Side-chain substitutions in a minibinder against an N-acetyltransferase domain-containing protein

The starting design is a 92-residue minibinder with the sequence: NEEEDEEEREIIEEALEIVRSIDKPTNKEYTKIKVLLSELLNMAMKRAMKGDEKAARKVEILMRAGATFSGSKEYNKDIKKRVIELLEELQR

Its target is an N-acetyltransferase domain-containing protein, modelled as: MYSLTEISARSSELVPLIAALDAYQNALYPPASQHSVALHALAEDRLRCILVRDENGRAMGCGAVVFDDKQAGEIKRVYLDPDCRGQRLGEKVVAALETLARDADCTLLRLETGIHQPAAIQLYQRCGYGFCAPFFPYQADPLSVFMMKALS

In silico complex, binder last:
């Protein structure tokens, strides 16, 4: 049984998860196509984070959402340890981020992912996201996929 | 098909009406325009995947329209003019 809780973006529990995500992305994309931003470089008052824990309290996954001043949010840093697959945890993380976004009066969520991550694209499609054009500060990148969902 | 073409036309007309009427969008207007552009893009992408070359051209135009509208922090007269031009190109 896994639990999802909100935590600080500065929590040390995120460090190994972010490192694993970075290693995975480094294997897939050249540096010019890597759009990761360190969570500590983002404004803390516009950033909300979710941590996934197993029944022993071990950190197994995460996700973040960053808000702008136009009631839009960007999903970032969604990662699940391979050992916790198969329980729809990706969908649960996205749903938790959407709840945080609605609580912040967000009307739109967006994300960037890569063409070499079909499982991520399929996850977001199952969650109701559709494709969209690049959004600030992103520029077009043939390896990048952009997706969005309007929140009611 | 004819029903899909009508739906596409109606969405283009709605987007044009909204963009032409605003100089400083509210957050709701920003979201509405982004949603309409995304709907058009996804419709064109489905057709392009089936080999429709006209739809592939529309994907290119819609990617540029969306990137123009969403790629800057500020909405201004240059962005408005460019988005209108790109949407009008879809009608031809």
């Amino acid at each position: 049984m896994y639990s999802l809780t909100e935590i600080s973006a500065r929590s040390s529990e995120l460090v190994p998860l972010i490192a694993a995500l970075d290693a995975y992305q480094n294997a897939l994309y050249p540096p010019a196509s890597q759009h990761s931003v360190a969570l500590h470089a983002l404004a803390e008052d516009r950033l909300r984070c979710i941590l996934v824990r197993d029944e022993n309290g071990r950190a197994m996954g995460c996700g973040a959402v960053v808000f702008d001043d136009k009631q839009a949010g960007e999903i970032k840093r969604v990662y699940l340890d391979p050992d916790c697959r198969g329980q729809r945890l990706g969908e649960k993380v996205v749903a938790a981020l959407e709840t945080l976004a609605r609580d912040a009066d967000c009307t739109l969520l967006r994300l960037e992912t890569g063409i070499h991550q079909p499982a991520a694209i399929q996850l977001y499609q199952r969650c109701g996201y559709g494709f969209c054009a690049p959004f600030f500060p992103y520029q077009a990148d043939p390896l990048s996929v952009f997706m969005m969902k309007a929140l009611s | 098909n004819e029903e899909e073409d009508e739906e596409e036309r109606e969405i283009i007309e709605e987007a044009l009406e909204i963009v032409r009427s605003i100089d400083k969008p509210t957050n709701k207007e920003y979201t509405k325009i982004k949603v309409l552009l995304s709907e058009l893009l996804n419709m064109a992408m489905k057709r392009a995947m089936k080999g429709d070359e006209k739809a592939a051209r529309k994907v290119e135009i819609l990617m540029r329209a969306g990137a123009t509208f969403s790629g800057s922090k500020e909405y201004n007269k240059d962005i408005k003019k460019r988005v209108i031009e790109l949407l009008e190109e879809l009608q031809r």

Helix 2 of the binder lies across target strand residues Arg110 and Met148, reaching the Lys70–Gln71 loop at one end and Phe131 and Cys132 at the other. Helix 3 and the loop after it follow the target loop from Ala133 to Phe136. All interfaces here are computer models, and every effect on binding is predicted from them rather than measured.

1. The first round makes Lys34Tyr in helix 2, where the lysine rests on target Met148, close to the like charge of Arg110. Predicted binding is improved, and the substitution is kept. The tyrosine hydrogen-bonds to Arg110 and packs against it and against target Leu108, Cys132 and Met148. Relief of charge repulsion probably contributes, perhaps helped by the added packing.

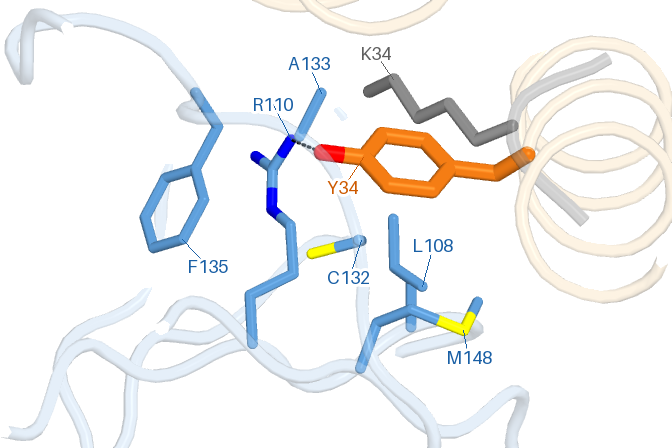
Lys34Tyr, with the old side chain in gray, the new one in orange, and target residues including Leu108, Arg110, Cys132 and Met148 in blue. Throughout, dashed lines are the polar contacts of just the one model drawn; the text follows the consensus of the predictions, so the two can differ.

2. Asn27Asp/Asn42Thr alters two helix 2 asparagines. Asn27 contacts target Lys70 and hydrogen-bonds to Gln71, while Asn42 lies against target Phe131 and bonds to its backbone. The pair is strongly disfavored by the calculation and is dropped. Thr42 preserves both interactions, but Asp27 only grazes its former partners, and binder Thr31 loses its packing with target Thr107. This suggests position 27 as the cause, although neither change is tested alone.

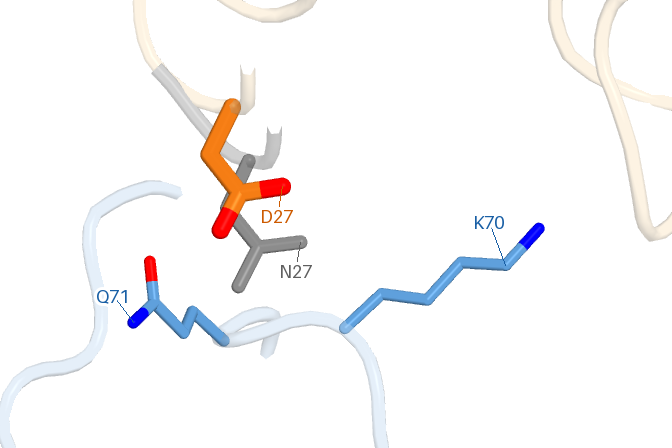
Asn27Asp beside target Lys70 and Gln71.

3. Ser38Arg replaces a helix 2 serine that hydrogen-bonds to the backbone of target Phe131 and touches Met148. The variant is expected to be a much weaker binder, so serine stays. No reliable pose emerges for it; plausibly, arginine is too long for a site where the helix closely approaches the target backbone.

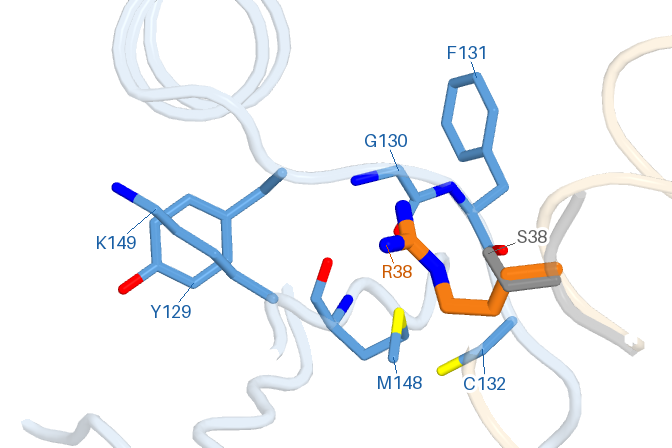
Ser38Arg laid onto the earlier design's pose, near target Gly130, Phe131, Cys132 and Met148.

4. In helix 3, Gly66Ile adds a branched side chain where glycine only brushes target Ala133 and Pro134. Predicted binding is sharply reduced, and glycine is retained. The variant cannot be placed on the target with confidence. A likely explanation is that the helix passes too near the target loop to admit isoleucine.

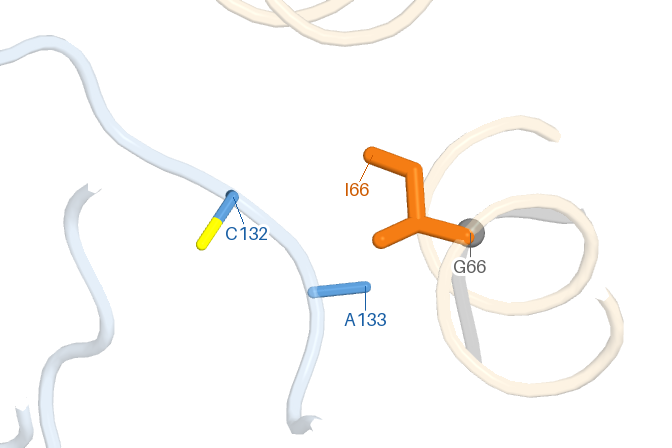
Gly66Ile superimposed on the earlier design's pose, with target Cys132 and Ala133.

5. Ala67Ser/Lys73Tyr changes a helix 3 alanine that skims target Ala133 and Pro134, and a loop lysine that leans on target Phe136 and bonds through its backbone to Lys70. The combination is predicted to be roughly neutral and is not adopted. Ser67 remains peripheral, while Tyr73 keeps the lysine's contacts, packs on target Lys70 and hydrogen-bonds to Asp69. These extra contacts bring no evident net gain.

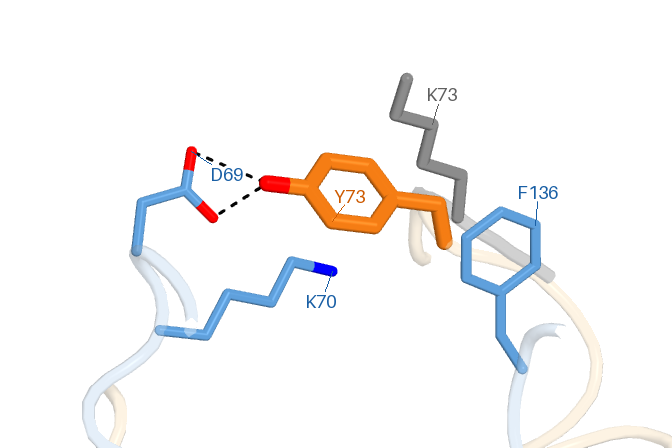
Lys73Tyr with target Asp69, Lys70 and Phe136.

6. Ser70Asp places a charge near the end of helix 3. The serine sits against target Phe135, hydrogen-bonds to the Pro134 backbone and pairs backbone to backbone with Phe136. The calculation strongly disfavors the change, which is discarded. Asp70 forms salt bridges with target Lys70 and Arg110 and still bonds to the Phe136 backbone, but the Pro134 and Phe135 contacts disappear, as does the backbone bond from binder Lys73. The ion pairs apparently cannot repay the disturbed fit and the cost of stripping water from a carboxylate.

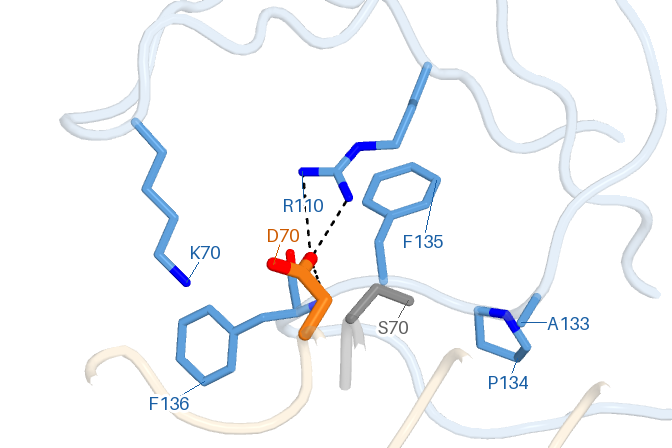
Ser70Asp among target Lys70, Arg110, Pro134, Phe135 and Phe136.

7. The neighboring helix 3 glycine, in faint contact with target Pro134, Phe135 and Phe136, is changed by Gly71Val. This is predicted to be highly deleterious and is set aside. Valine makes only a glancing contact with Phe136, and hydrogen bonds are lost from binder Tyr34 to target Arg110 and from binder Ser70 to target Pro134. The added bulk may shift the end of the helix.

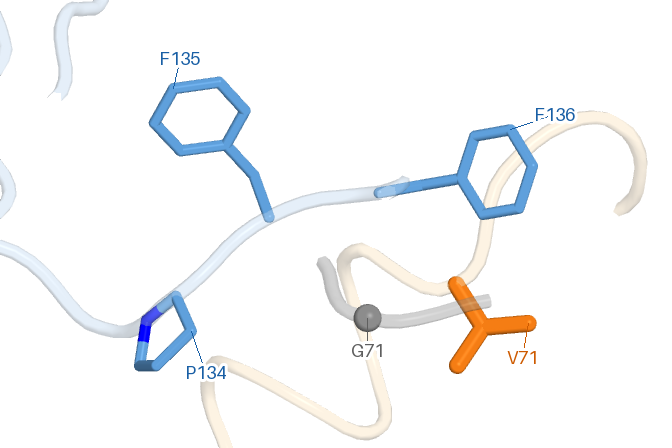
Gly71Val next to target Pro134, Phe135 and Phe136.

8. Tyr34Glu removes the ring that contacts target Leu108, Cys132 and Met148 and hydrogen-bonds to Arg110. The substitution is favored by the calculation and enters the best design so far. Glutamate still packs against Leu108 and Met148 and now makes a salt bridge with Arg110. Either the complementary charge or the slimmer side chain could account for the gain.

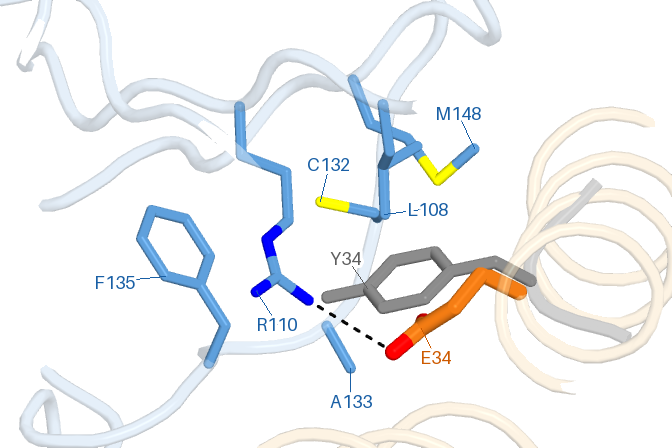
Tyr34Glu with target Leu108, Arg110, Cys132 and Met148.

9. Thr31Ile/Phe69His replaces a helix 2 threonine that touches and hydrogen-bonds to target Thr107, and a helix 3 phenylalanine with no persistent target contact. The result is expected to be a stronger binder, and both substitutions are carried forward. Ile31 packs against target Gln71 and Leu108, binder Glu34 leaves Leu108, and binder Val35 gains contact with target Met148. Better hydrophobic packing is a reasonable inference, but an indirect contribution from His69 cannot be excluded.

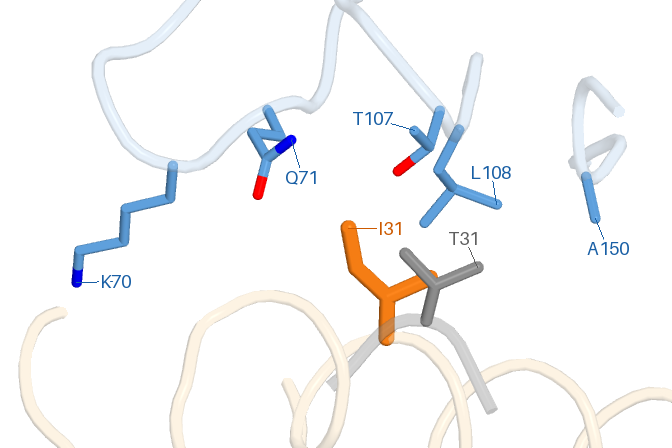
Thr31Ile amid target Lys70, Gln71, Thr107, Leu108 and Ala150.

10. Glu34Asp/Gly71Asn shortens the acid that pairs with target Arg110 and rests on Met148, and enlarges the glycine near target Pro134 and Phe136. Predicted binding is reduced, and neither change is kept. Asp34 holds the salt bridge but loses Met148, while Asn71 contacts target Phe135 and Phe136 and bonds to the Tyr138 backbone. Lost packing at position 34, crowding at 71, or both may be responsible.

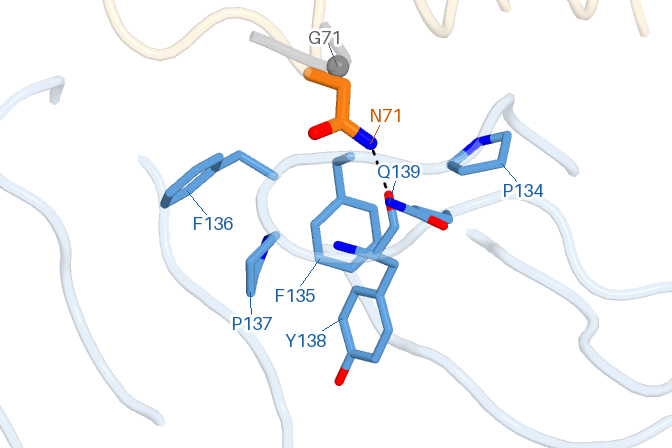
Gly71Asn along the target segment from Pro134 to Gln139.

11. Met63Phe puts a ring in place of a helix 3 methionine lying on target Ala133. Predicted binding is essentially unchanged, so methionine remains. Phenylalanine additionally reaches target Pro134 and Ala140, but binder Leu41 loses contact with target Phe131, and the two effects may cancel.

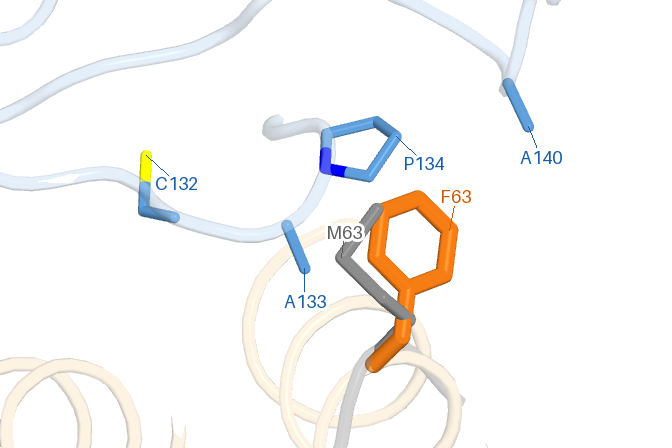
Met63Phe near target Cys132, Ala133, Pro134 and Ala140.

12. With Glu34Val, a small hydrophobic residue replaces the glutamate that bridges to target Arg110 and touches Met148. The calculation is about indifferent, and glutamate stays. Valine gives up both interactions and packs against target Leu108 instead. The salt bridge thus seems dispensable: the site may chiefly favor a modest side chain without positive charge.

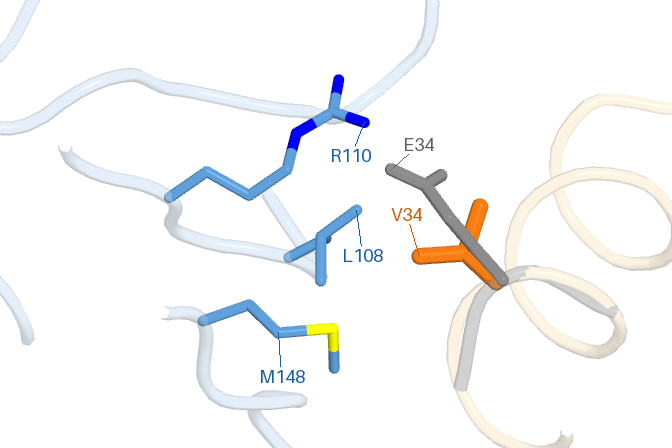
Glu34Val facing target Leu108, Arg110 and Met148.

13. Met63Leu/Gly71Trp exchanges the methionine on target Ala133 and the glycine that lightly meets target Pro134 and Phe136. A far weaker binder is expected, and the pair is rejected. Leu63 keeps the Ala133 contact. Trp71 spreads over target Phe136 to Gln139 and bonds to the Tyr138 backbone, yet binder Ser70 loses its backbone pairing with Phe136. Given round 7, bulk at position 71 is the likelier cause, though it is not isolated here.

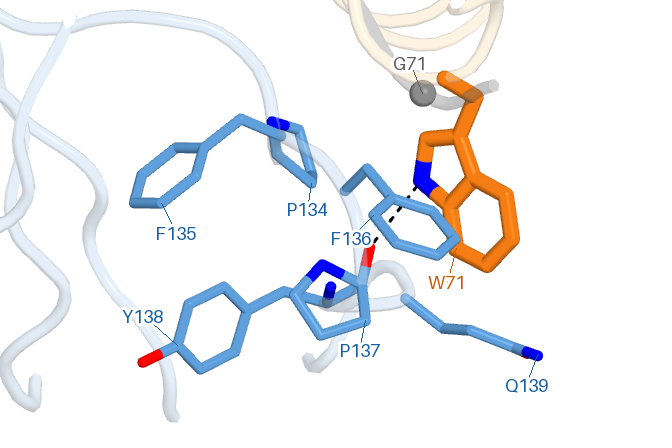
Gly71Trp beside target residues Pro134 through Gln139.

14. Leu41Met lengthens a helix 2 side chain seated against target Phe131 and Cys132. The substitution is predicted to be deleterious, and leucine is retained. Methionine keeps both partners and adds target Ala133, so the contacts do not explain the result. Ordering a more flexible side chain may carry a cost.

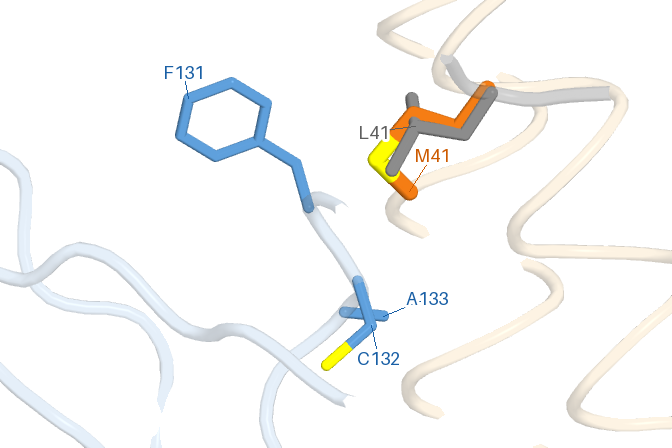
Leu41Met with target Phe131, Cys132 and Ala133.

15. Ser38Asp introduces an acid where serine bonds to the target Phe131 backbone and abuts Met148. Predicted binding is greatly reduced, and the change is not taken up. Aspartate still touches Met148, but the hydrogen bond is gone; binder Leu41 and Asn42 also stop packing on Phe131, and binder Val35 on Met148. Since arginine also fares poorly, the site probably suits a small, uncharged hydrogen-bonding group.

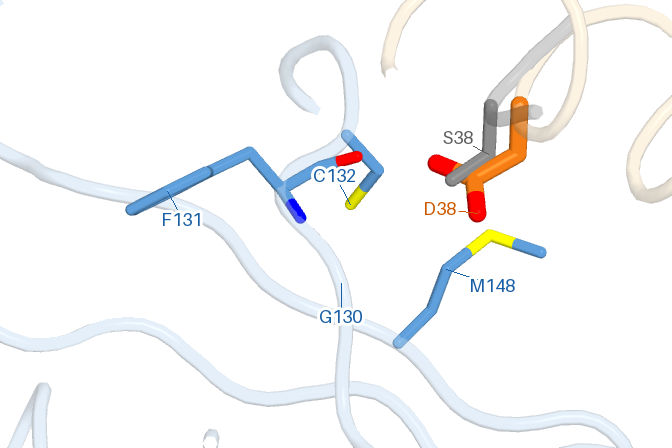
Ser38Asp near target Gly130, Phe131, Cys132 and Met148.

The best design overall comes from round 9 and carries Thr31Ile/Lys34Glu/Phe69His relative to the start. Its interface is modelled with confidence, and it is expected to be a much stronger binder than the starting design. Its sequence is: NEEEDEEEREIIEEALEIVRSIDKPTNKEYIKIEVLLSELLNMAMKRAMKGDEKAARKVEILMRAGATHSGSKEYNKDIKKRVIELLEELQR

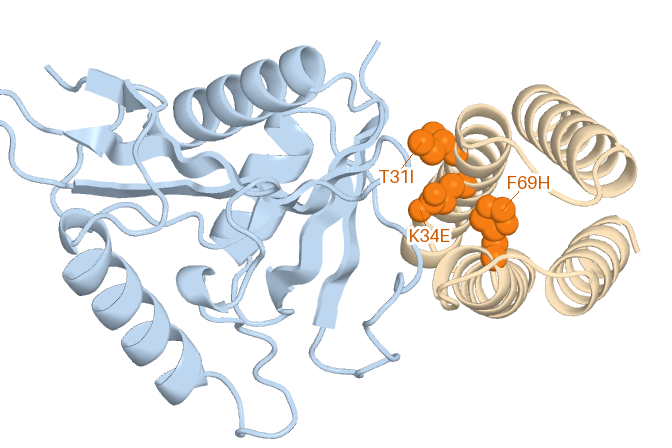
The whole final complex, with the target in pale blue, the binder in pale orange and the side chains that differ from the start as orange spheres.

Against this target, the predictions favor a helix 2 that fits closely over Leu108, Met148 and Phe131. Binder position 38 is best as serine, and position 41 prefers leucine to methionine, with Val35, Asn42 and Met45 supplying the surrounding contacts. Position 34, opposite target Arg110, accepts glutamate or valine about equally, whereas lysine is disfavored. Isoleucine at 31 is favored together with His69, and the asparagines at 27 and 42 are preferred to the aspartate and threonine tried jointly.

Along the target loop from Ala133 to Phe136, the predictions favor small binder residues: glycine at 66 and 71, and serine at 70 with its backbone bond to Phe136 intact. The flanks are more tolerant, taking methionine or phenylalanine at 63 and, alongside Ser67, tyrosine for lysine at 73. The changes to avoid are charge at 38, aspartate at 70 and bulk at 66 or 71. At these sites, preserving the close fit appears to matter more to predicted binding than adding contacts.